Designing a minibinder against an Okeania oxidoreductase

The target was an NADP-dependent oxidoreductase domain-containing protein from an unclassified Okeania, possibly just one domain of it.

Target sequence: MGGIGDIGVSNFNIQHLQLLKHSPPKWNQFEISPFLQRRELVNYCHRQGIQIVAHSPLVKGQKLDTPELITIANNCGCTPAQLLLAWSVHRGFVTIPCSSKREHLQANLDTKEIMLPTEVMQQLDGFEESYATHPQHC

Starting binder sequence: QRYTFTFEPYEGDEDPPEINTVTLLNMPSEELARAAALRIFKEVFPDLGDDSPIYLSSVELEPEDADQ

Co-folded model of the target and the binder:
């Protein structure tokens, strides 16, 4: 589509993105976490060069007491919240907390980046349960 | 400036749809951004009429460092 510059979108599914394939958005923002991984949508965005912006990467705190998550976090020397953020970073997502200081938070995350071994990522990838904290359209 | 528009369909079915938004980057005015957003929403939602409700949900300045 001519005449439209760079855009970003939120909550667009694969069918929506396919209608924009000649001028794909720079990003698509949607809820994603180890408990809601959206593997097909993620793979599509990656193939099209669309940046994924993770909404609610900490699941609004609702899964921090998960025993398996706590065990993994302890073994990695971090908190469950840090582990969830690290999963999103390792998957290549941009994380935007509710703060207006996103540049500052992103820089702090980069300097405190937690290296997740393949085994830990495989454990977290097993947490999929389609757990959404608010209504889903995609 | 960045303009984010939200598409909210008129139809009220049992399950409300998750909100779809479009953000237009580096736009000089709301009027131009709205026209661009409407073009995108009509392309993605082909049943969208000219009077369908899209509304401006945010306006942000362009991040200076993000442009580099």
């Amino acid at each position: 589509m001519g005449g439209i510059g760079d855009i970003g979108v939120s909550n667009f599914n694969i069918q929506h993105l396919q209608l924009l394939k000649h001028s794909p958005p720079k990003w698509n923002q949607f809820e994603i976490s180890p408990f809601l991984q959206r593997r097909e949508l993620v793979n599509y965005c990656h193939r099209q060069g669309i940046q994924i912006v993770a909404h609610s990467p900490l699941v609004k705190g609702q899964k921090l007491d998960t025993p398996e998550l706590i065990t993994i976090a302890n073994n990695c020397g971090c908190t469950p919240a840090q582990l969830l953020l690290a999963w999103s970073v390792h998957r290549g997502f941009v994380t935007i907390p509710c703060s207006s200081k996103r540049e500052h938070l992103q820089a702090n995350l980069d300097t405190k980046e937690i290296m997740l071994p393949t085994e830990v990522m495989q454990q977290l990838d097993g947490f999929e349960e389609s757990y959404a904290t608010h209504p889903q359209h995609c | 400036q960045r303009y984010t528009f939200t598409f909210e369909p008129y139809e009220g079915d049992e399950d409300p749809p998750e909100i779809n938004t479009v953000t237009l980057l580096n736009m000089p005015s709301e009027e131009l951004a709205r026209a661009a957003a409407l073009r995108i929403f009509k392309e993605v939602f082909p049943d969208l009429g000219d009077d369908s409700p899209i509304y401006l949900s945010s306006v942000e300045l362009e991040p200076e460092d993000a442009d580099q």

All structures and outcomes here were computed rather than measured, and real binding may differ.

Trial 1 applied I19T/L24F/F45Y/P63K to the starting binder, which served as the template, the best design so far. Ile19 made a backbone hydrogen bond to target Asn11, Leu24 grazed target Ile4, Asp6 and Ile7, Phe45 rested on target His16, and Pro63 had no lasting contact. The variant ranked lower. Thr19 kept the bond and Phe24 packed against target Ile4 and Ile7, but Tyr45 only brushed His16, and binder Ile40 and Val44 lost some packing. The new aromatic contact may have come at the helix's expense.

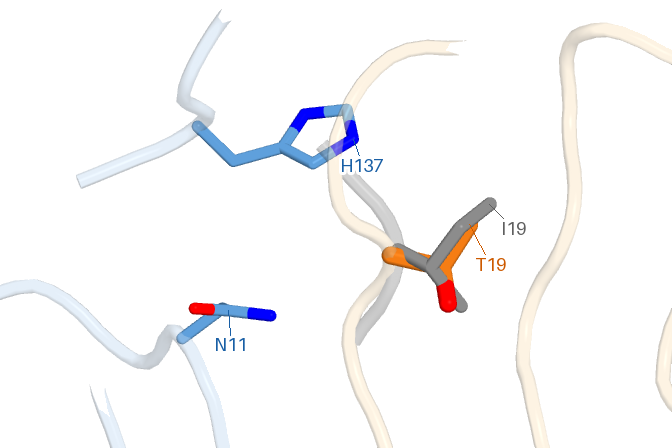
I19T near target Asn11 and His137, with the old side chain gray, the new one orange and target residues blue. Only one of the repeated predictions is pictured each time, with dashes for its possible hydrogen bonds; a bond that most other predictions lack is treated as absent in the text.

Trial 2 was L25T/R39M/I40E. Loop residue Leu25 paired its backbone with target Asp6 and packed on Asp6 and Trp27. In the helix, Arg39 bonded to the backbone of target Gly2 and touched Ile4, while Ile40 met target Ile4, Ile7 and Leu20. The modelled interface deteriorated. Thr25 added a hydrogen bond to Asp6, but Met39 lost contact and Glu40 put a charge against target Ile7 and Leu20, probably a poor match for those nonpolar side chains.

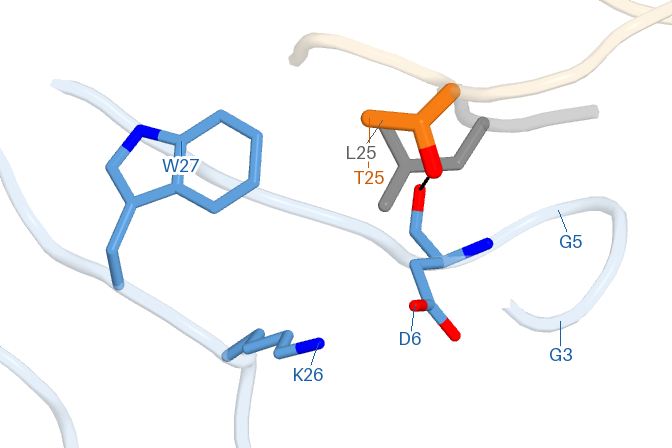
L25T beside target Asp6, Lys26 and Trp27.

Trial 3 introduced P16E/T21Y. Loop residue Pro16 skimmed target His137, and strand residue Thr21 hydrogen-bonded to target Ser10, partly through backbone pairing. This design came out ahead in the prediction and became the template. Tyr21 preserved the pairing, packed on target Val9 and Ser10, and bonded to Gln29, while Glu16 merely grazed target His134. The ring's longer reach plausibly helped, though neither edit was tested alone.

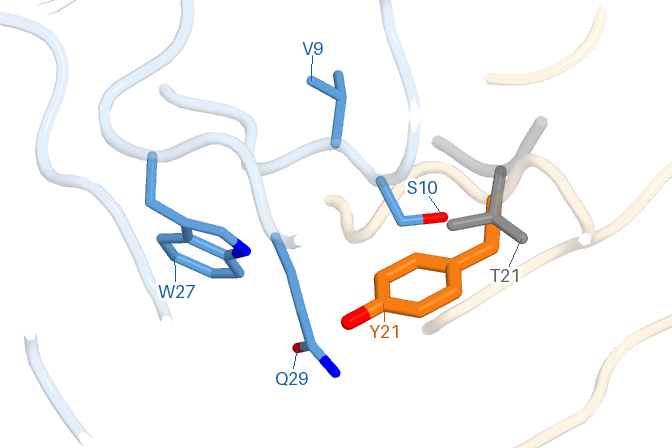
T21Y with target Val9, Ser10, Trp27 and Gln29.

Trial 4 tested I19E/E43R. Ile19 bonded through its backbone to target Ser10 and Asn11, and helix residue Glu43 lightly touched target Leu19 and Leu20. The ranking was essentially unchanged, so the template stayed. Glu19 retained the bonds, as backbone contacts allow, and Arg43 bonded to the backbone of target Leu19 without evident benefit.

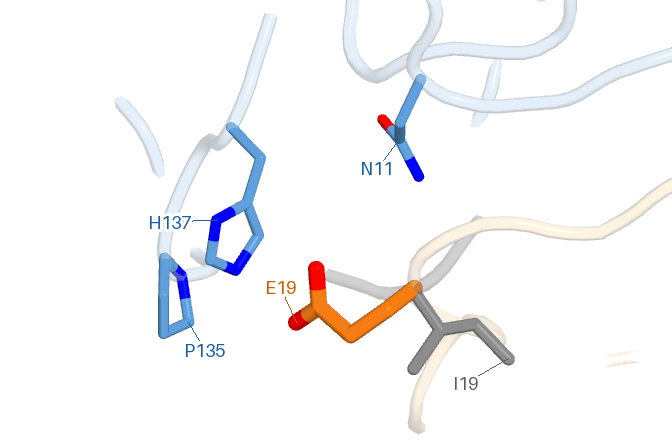
I19E near target Asn11, Pro135 and His137.

Trial 5 made the helix edits E43W/V44L. Beside the loosely engaged Glu43, Val44 sat against target Phe12, His16 and Leu20. The calculation strongly disfavored the pair. Trp43 packed on target Leu19 and Leu20, Leu44 met only target Phe12 and Leu19, and binder Asn20 lost its bonds to the target backbone. The extra bulk may have disturbed the joint fit of helix and strand.

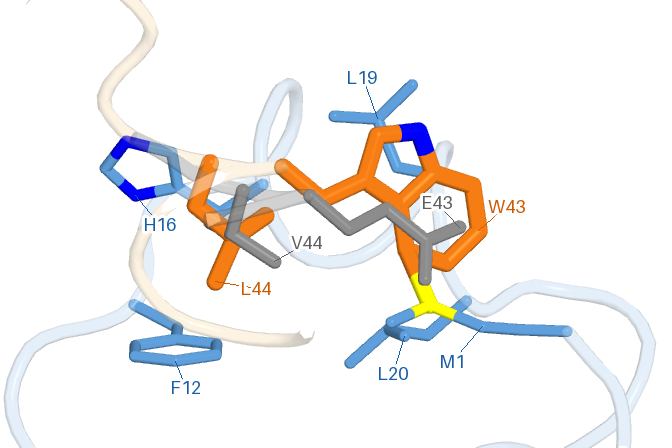
V44L and E43W facing target Phe12, His16, Leu19 and Leu20.

Trial 6 combined T23V/L25F/L32A. Thr23 and Leu25 paired with the backbones of target Gly8 and Asp6, respectively, and both leaned on target Trp27; Leu25 also packed on Asp6 and Ile7. Leu32 had no lasting contact. The result ranked lower. Both pairings survived, but Phe25 lost target Ile7, the binder shifted, and its Ile19 lost the bonds to target Ser10 and Asn11. Either the larger ring or the trimming of the helix could have altered the seating.

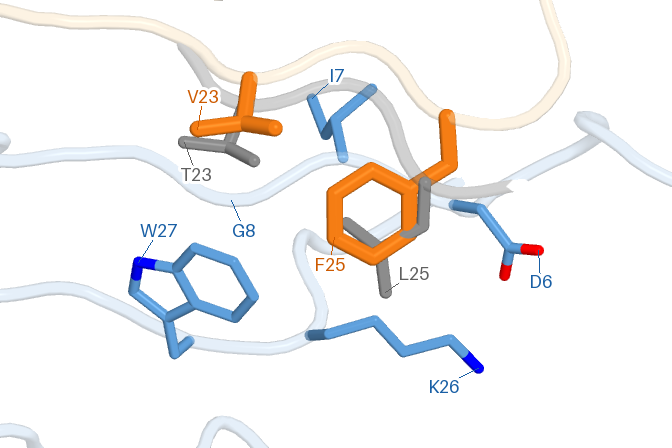
L25F and T23V along target Asp6, Ile7, Gly8 and Trp27.

Trial 7 brought in Y21H/V22N/L25Q/R39Q. Tyr21 engaged target Val9, Ser10 and Gln29, Val22 packed on target Ile7, Leu25 met target Asp6, Ile7 and Trp27, and Arg39 grazed target Ile4. The design fell far behind in the prediction. No reliable placement emerged, so new contacts could not be read. Making positions 22 and 25 polar may have removed the hydrophobic support for strand pairing.

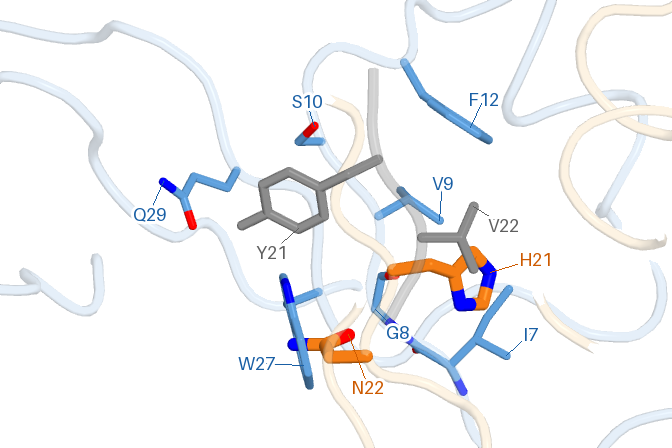
Y21H and V22N, laid onto the template's pose, near target Ile7, Val9, Ser10 and Gln29.

Trial 8 was E43H/F45G. Glu43 brushed target Leu19 and Leu20, and Phe45, in the loop after the helix, packed on target Phe12 and His16. The calculation disfavored this variant. His43 reached target Met1 and bonded to the backbone of target Leu19, but Gly45 made no steady contact and binder Val44 lost target His16. Losing the aromatic ring was the likelier cost.

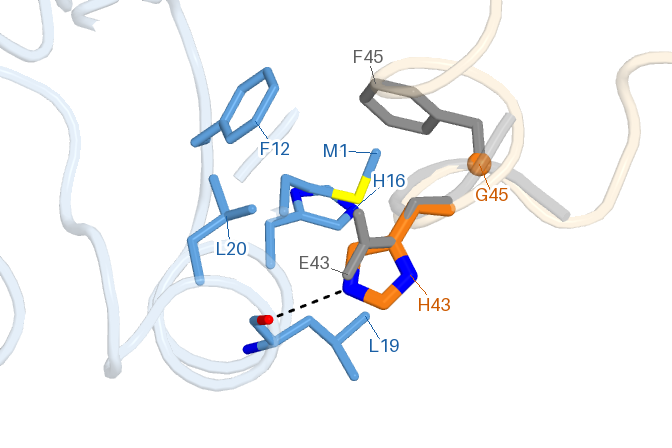
E43H and F45G near target Met1, Phe12, His16 and Leu19.

Trial 9 tested F7R/I19E/Y21S/E43R. Phe7, in the first strand, had no steady target contact, Ile19 and Tyr21 held the target strand around Ser10, and Glu43 grazed target Leu19 and Leu20. The modelled interface improved, making this the template. Ser21 kept the backbone pairing and bonded to target Ser10, Glu19 held target Asn11, and binder Glu16 gained packing and a hydrogen bond with target His16. Arg7 remained out of contact and Arg43 marginal. Since I19E/E43R alone had been neutral, the gain probably involved F7R or Y21S; tyrosine was evidently dispensable.

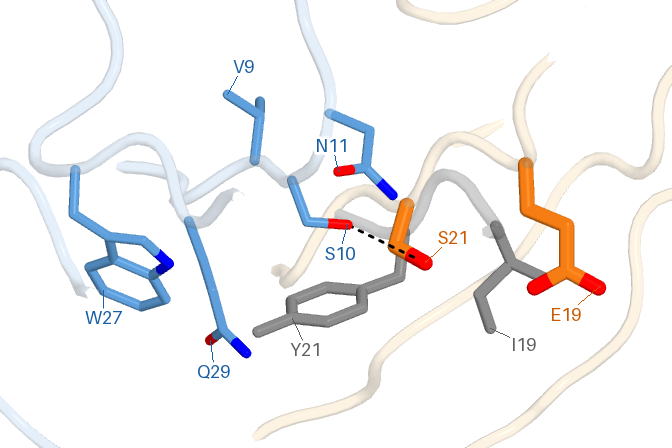
Y21S and I19E beside target Ser10, Asn11 and Gln29.

Trial 10 applied R2Y/L24H/I40N/V44L. Arg2 skimmed target Trp27, Leu24 skimmed target Asp6 and Ile7, Ile40 packed on target Ile7, and Val44 met target Phe12, His16 and Leu20. The variant ranked far lower. The binder moved, Tyr2 lost contact, and Asn40 only grazed Ile7, although His24 packed there. Leu44 again traded target His16 for Leu19, suggesting a poor fit, possibly compounded by the polar residue at 40.

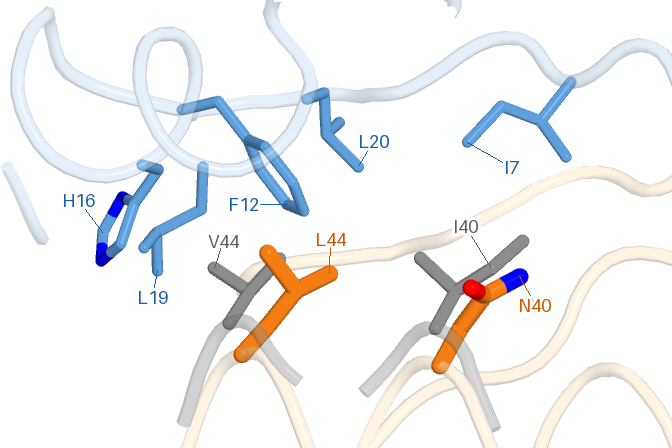
V44L and I40N facing target Ile7, Phe12, His16, Leu19 and Leu20.

Trial 11 introduced N20W/T23M in the pairing strand. Asn20 bonded to the backbone of target Asn11 and packed on Phe12, while Thr23 met target Gly8 and Trp27. This pair came out behind in the prediction. Trp20 spread onto target Asn11 and His16, and Met23 across target Gly8, Val9 and Ser10, but binder Glu16 lost target His16 and binder Ser21 lost a bond to target Ser10. The larger side chains may have displaced useful polar contacts.

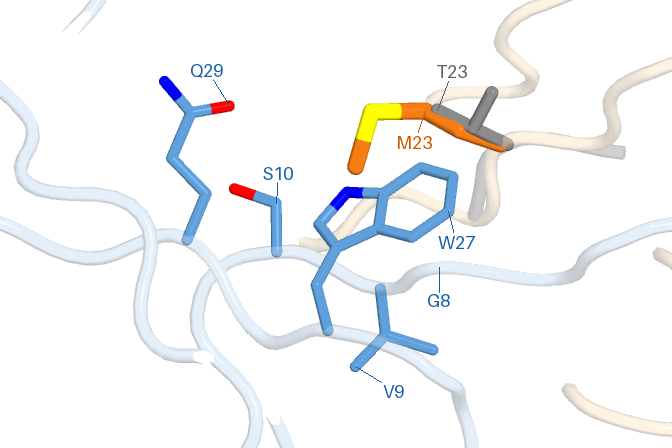
T23M over target Gly8, Val9, Ser10 and Trp27.

Trial 12 made E14D/L24F/R43E. Loop residue Glu14 had no steady contact, Leu24 grazed target Asp6 and Ile7, and Arg43 grazed target Leu19 and Leu20. The modelled interface deteriorated. Asp14 and Glu43 changed little locally. Phe24 packed on target Ile4 and Ile7, while binder Ile40 lost Ile7 and Ser21 lost bonds to target Ser10. As in trial 1, the ring seemed to compete with Ile40.

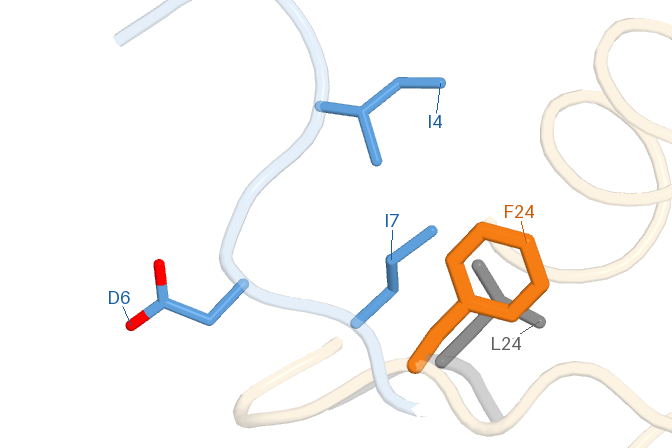
L24F beside target Ile4, Asp6 and Ile7.

Trial 13 tested P9Q/L32E/G49P, in the first strand, the helix and a loop. None of the old residues had steady target contact. The calculation favored the design, and it became the template. The new residues also stayed off the target. Binder Glu18 gained packing on target His137 and Ile40 on target Ile4, while Glu16 lost target His16. These contacts did not clearly explain the gain, which may have arisen within the binder's own fold.

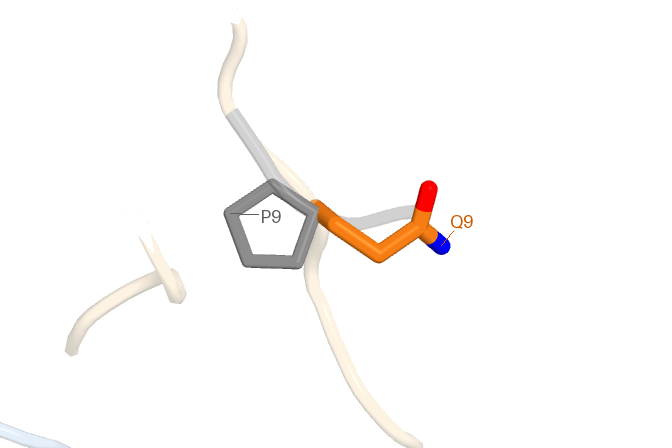
P9Q, with no target residue close enough to be drawn.

Trial 14 combined E14N/E19N/S21W. Glu14 now packed on and hydrogen-bonded to target His137, while Glu19 and Ser21 bonded through their backbones to target Asn11 and Ser10. The variant ranked lower. Those bonds persisted and Trp21 packed on Ser10, but Asn14 lost His137. The shorter, neutral side chain was a plausible cause; bulk at 21 was harder to blame, since tyrosine had been accommodated.

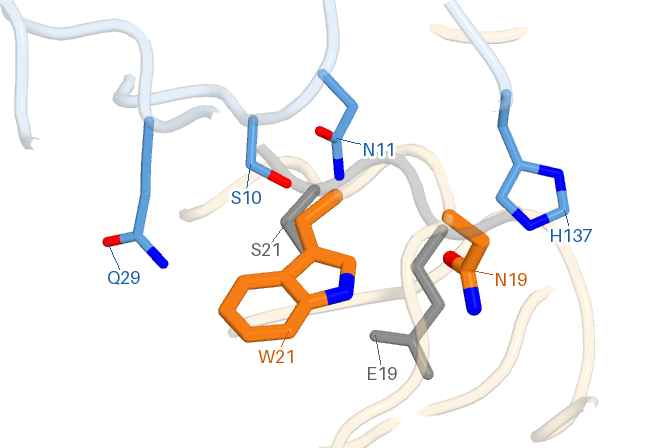
S21W and E19N near target Ser10, Asn11, Gln29 and His137.

Trial 15 was N20T/V44M. Asn20 held the backbone of target Asn11 and touched Phe12, and Val44 met target Phe12, His16 and Leu20. The calculation disfavored the change. Thr20 packed on target Asn11, Phe12 and His137 but lacked the hydrogen bond. Met44 extended to target Leu19, while binder Phe45 lost Phe12, again suggesting limited room at 44.

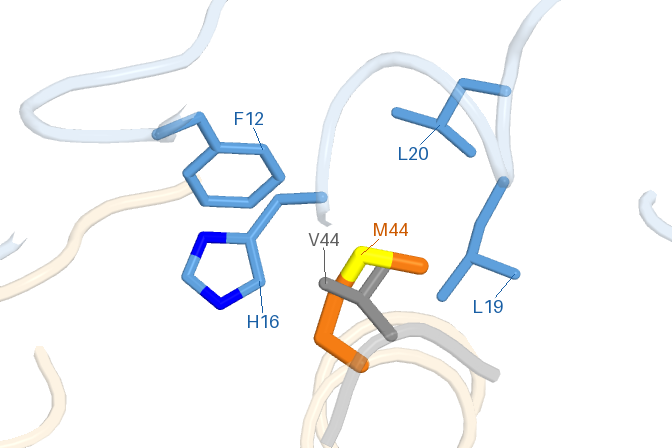
V44M against target Phe12, His16, Leu19 and Leu20.

Trial 16 introduced E16Y/F45V. Glu16 rested on target Pro135, and Phe45 on target Phe12 and His16. The design came out behind in the prediction. Tyr16 kept Pro135, whereas Val45 lost steady contact, probably being too short to replace the ring.

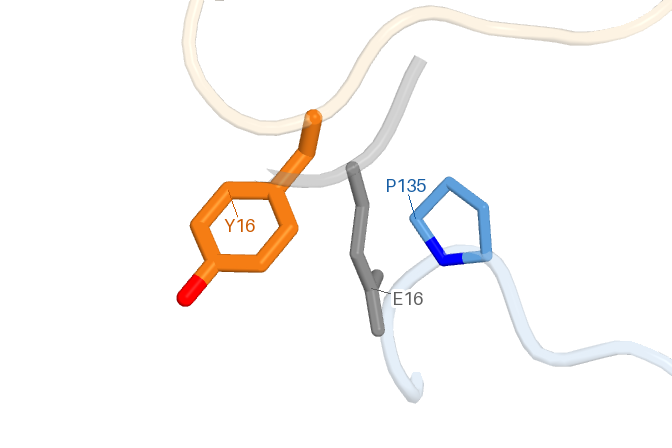
E16Y beside target Pro135.

The best design was the template from trial 13. It carried F7R/P9Q/P16E/I19E/T21S/L32E/E43R/G49P, ranked far higher than the start, and had a confidently predicted interface.

Final binder sequence: QRYTFTREQYEGDEDEPEENSVTLLNMPSEEEARAAALRIFKRVFPDLPDDSPIYLSSVELEPEDADQ

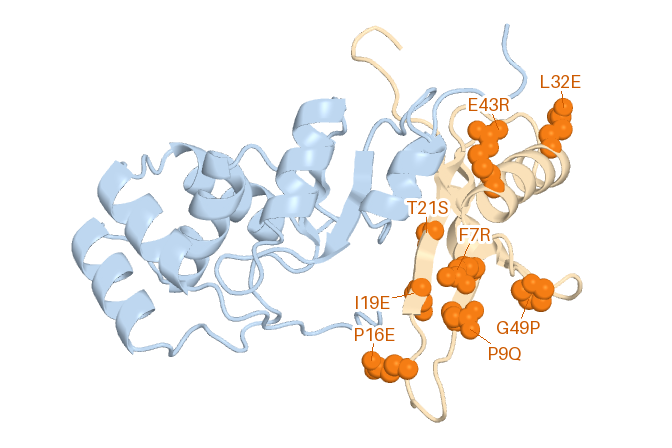
The final complex, with the target pale blue, the binder pale orange and side chains that differ from the start as orange spheres.

For this target, the predictions favored a binder strand whose positions 21, 23 and 25 paired with the backbones of target Ser10, Gly8 and Asp6. Side chains at 19 and 21 had some freedom. Binder Asn20 supplied a hydrogen bond to target Asn11, and Thr23 and Leu25 covered target Trp27. Compact hydrophobic residues, binder Val22, Ile40 and Val44, suited the patch formed by target Ile4, Ile7, Phe12 and Leu20, with binder Phe45 laying a ring against target Phe12 and His16. Binder Glu14, Glu16 and Glu18 met the target loop at Pro135 and His137.

Although edits came in groups, which limited individual blame, the predictions argued against polar residues at binder positions 22, 25 and 40, rings at 24, larger side chains at 44, and replacing Asn20 or Phe45. Added contact often accompanied a lower ranking, so the calculation favored preserving the fit of strand and helix over simply covering more surface.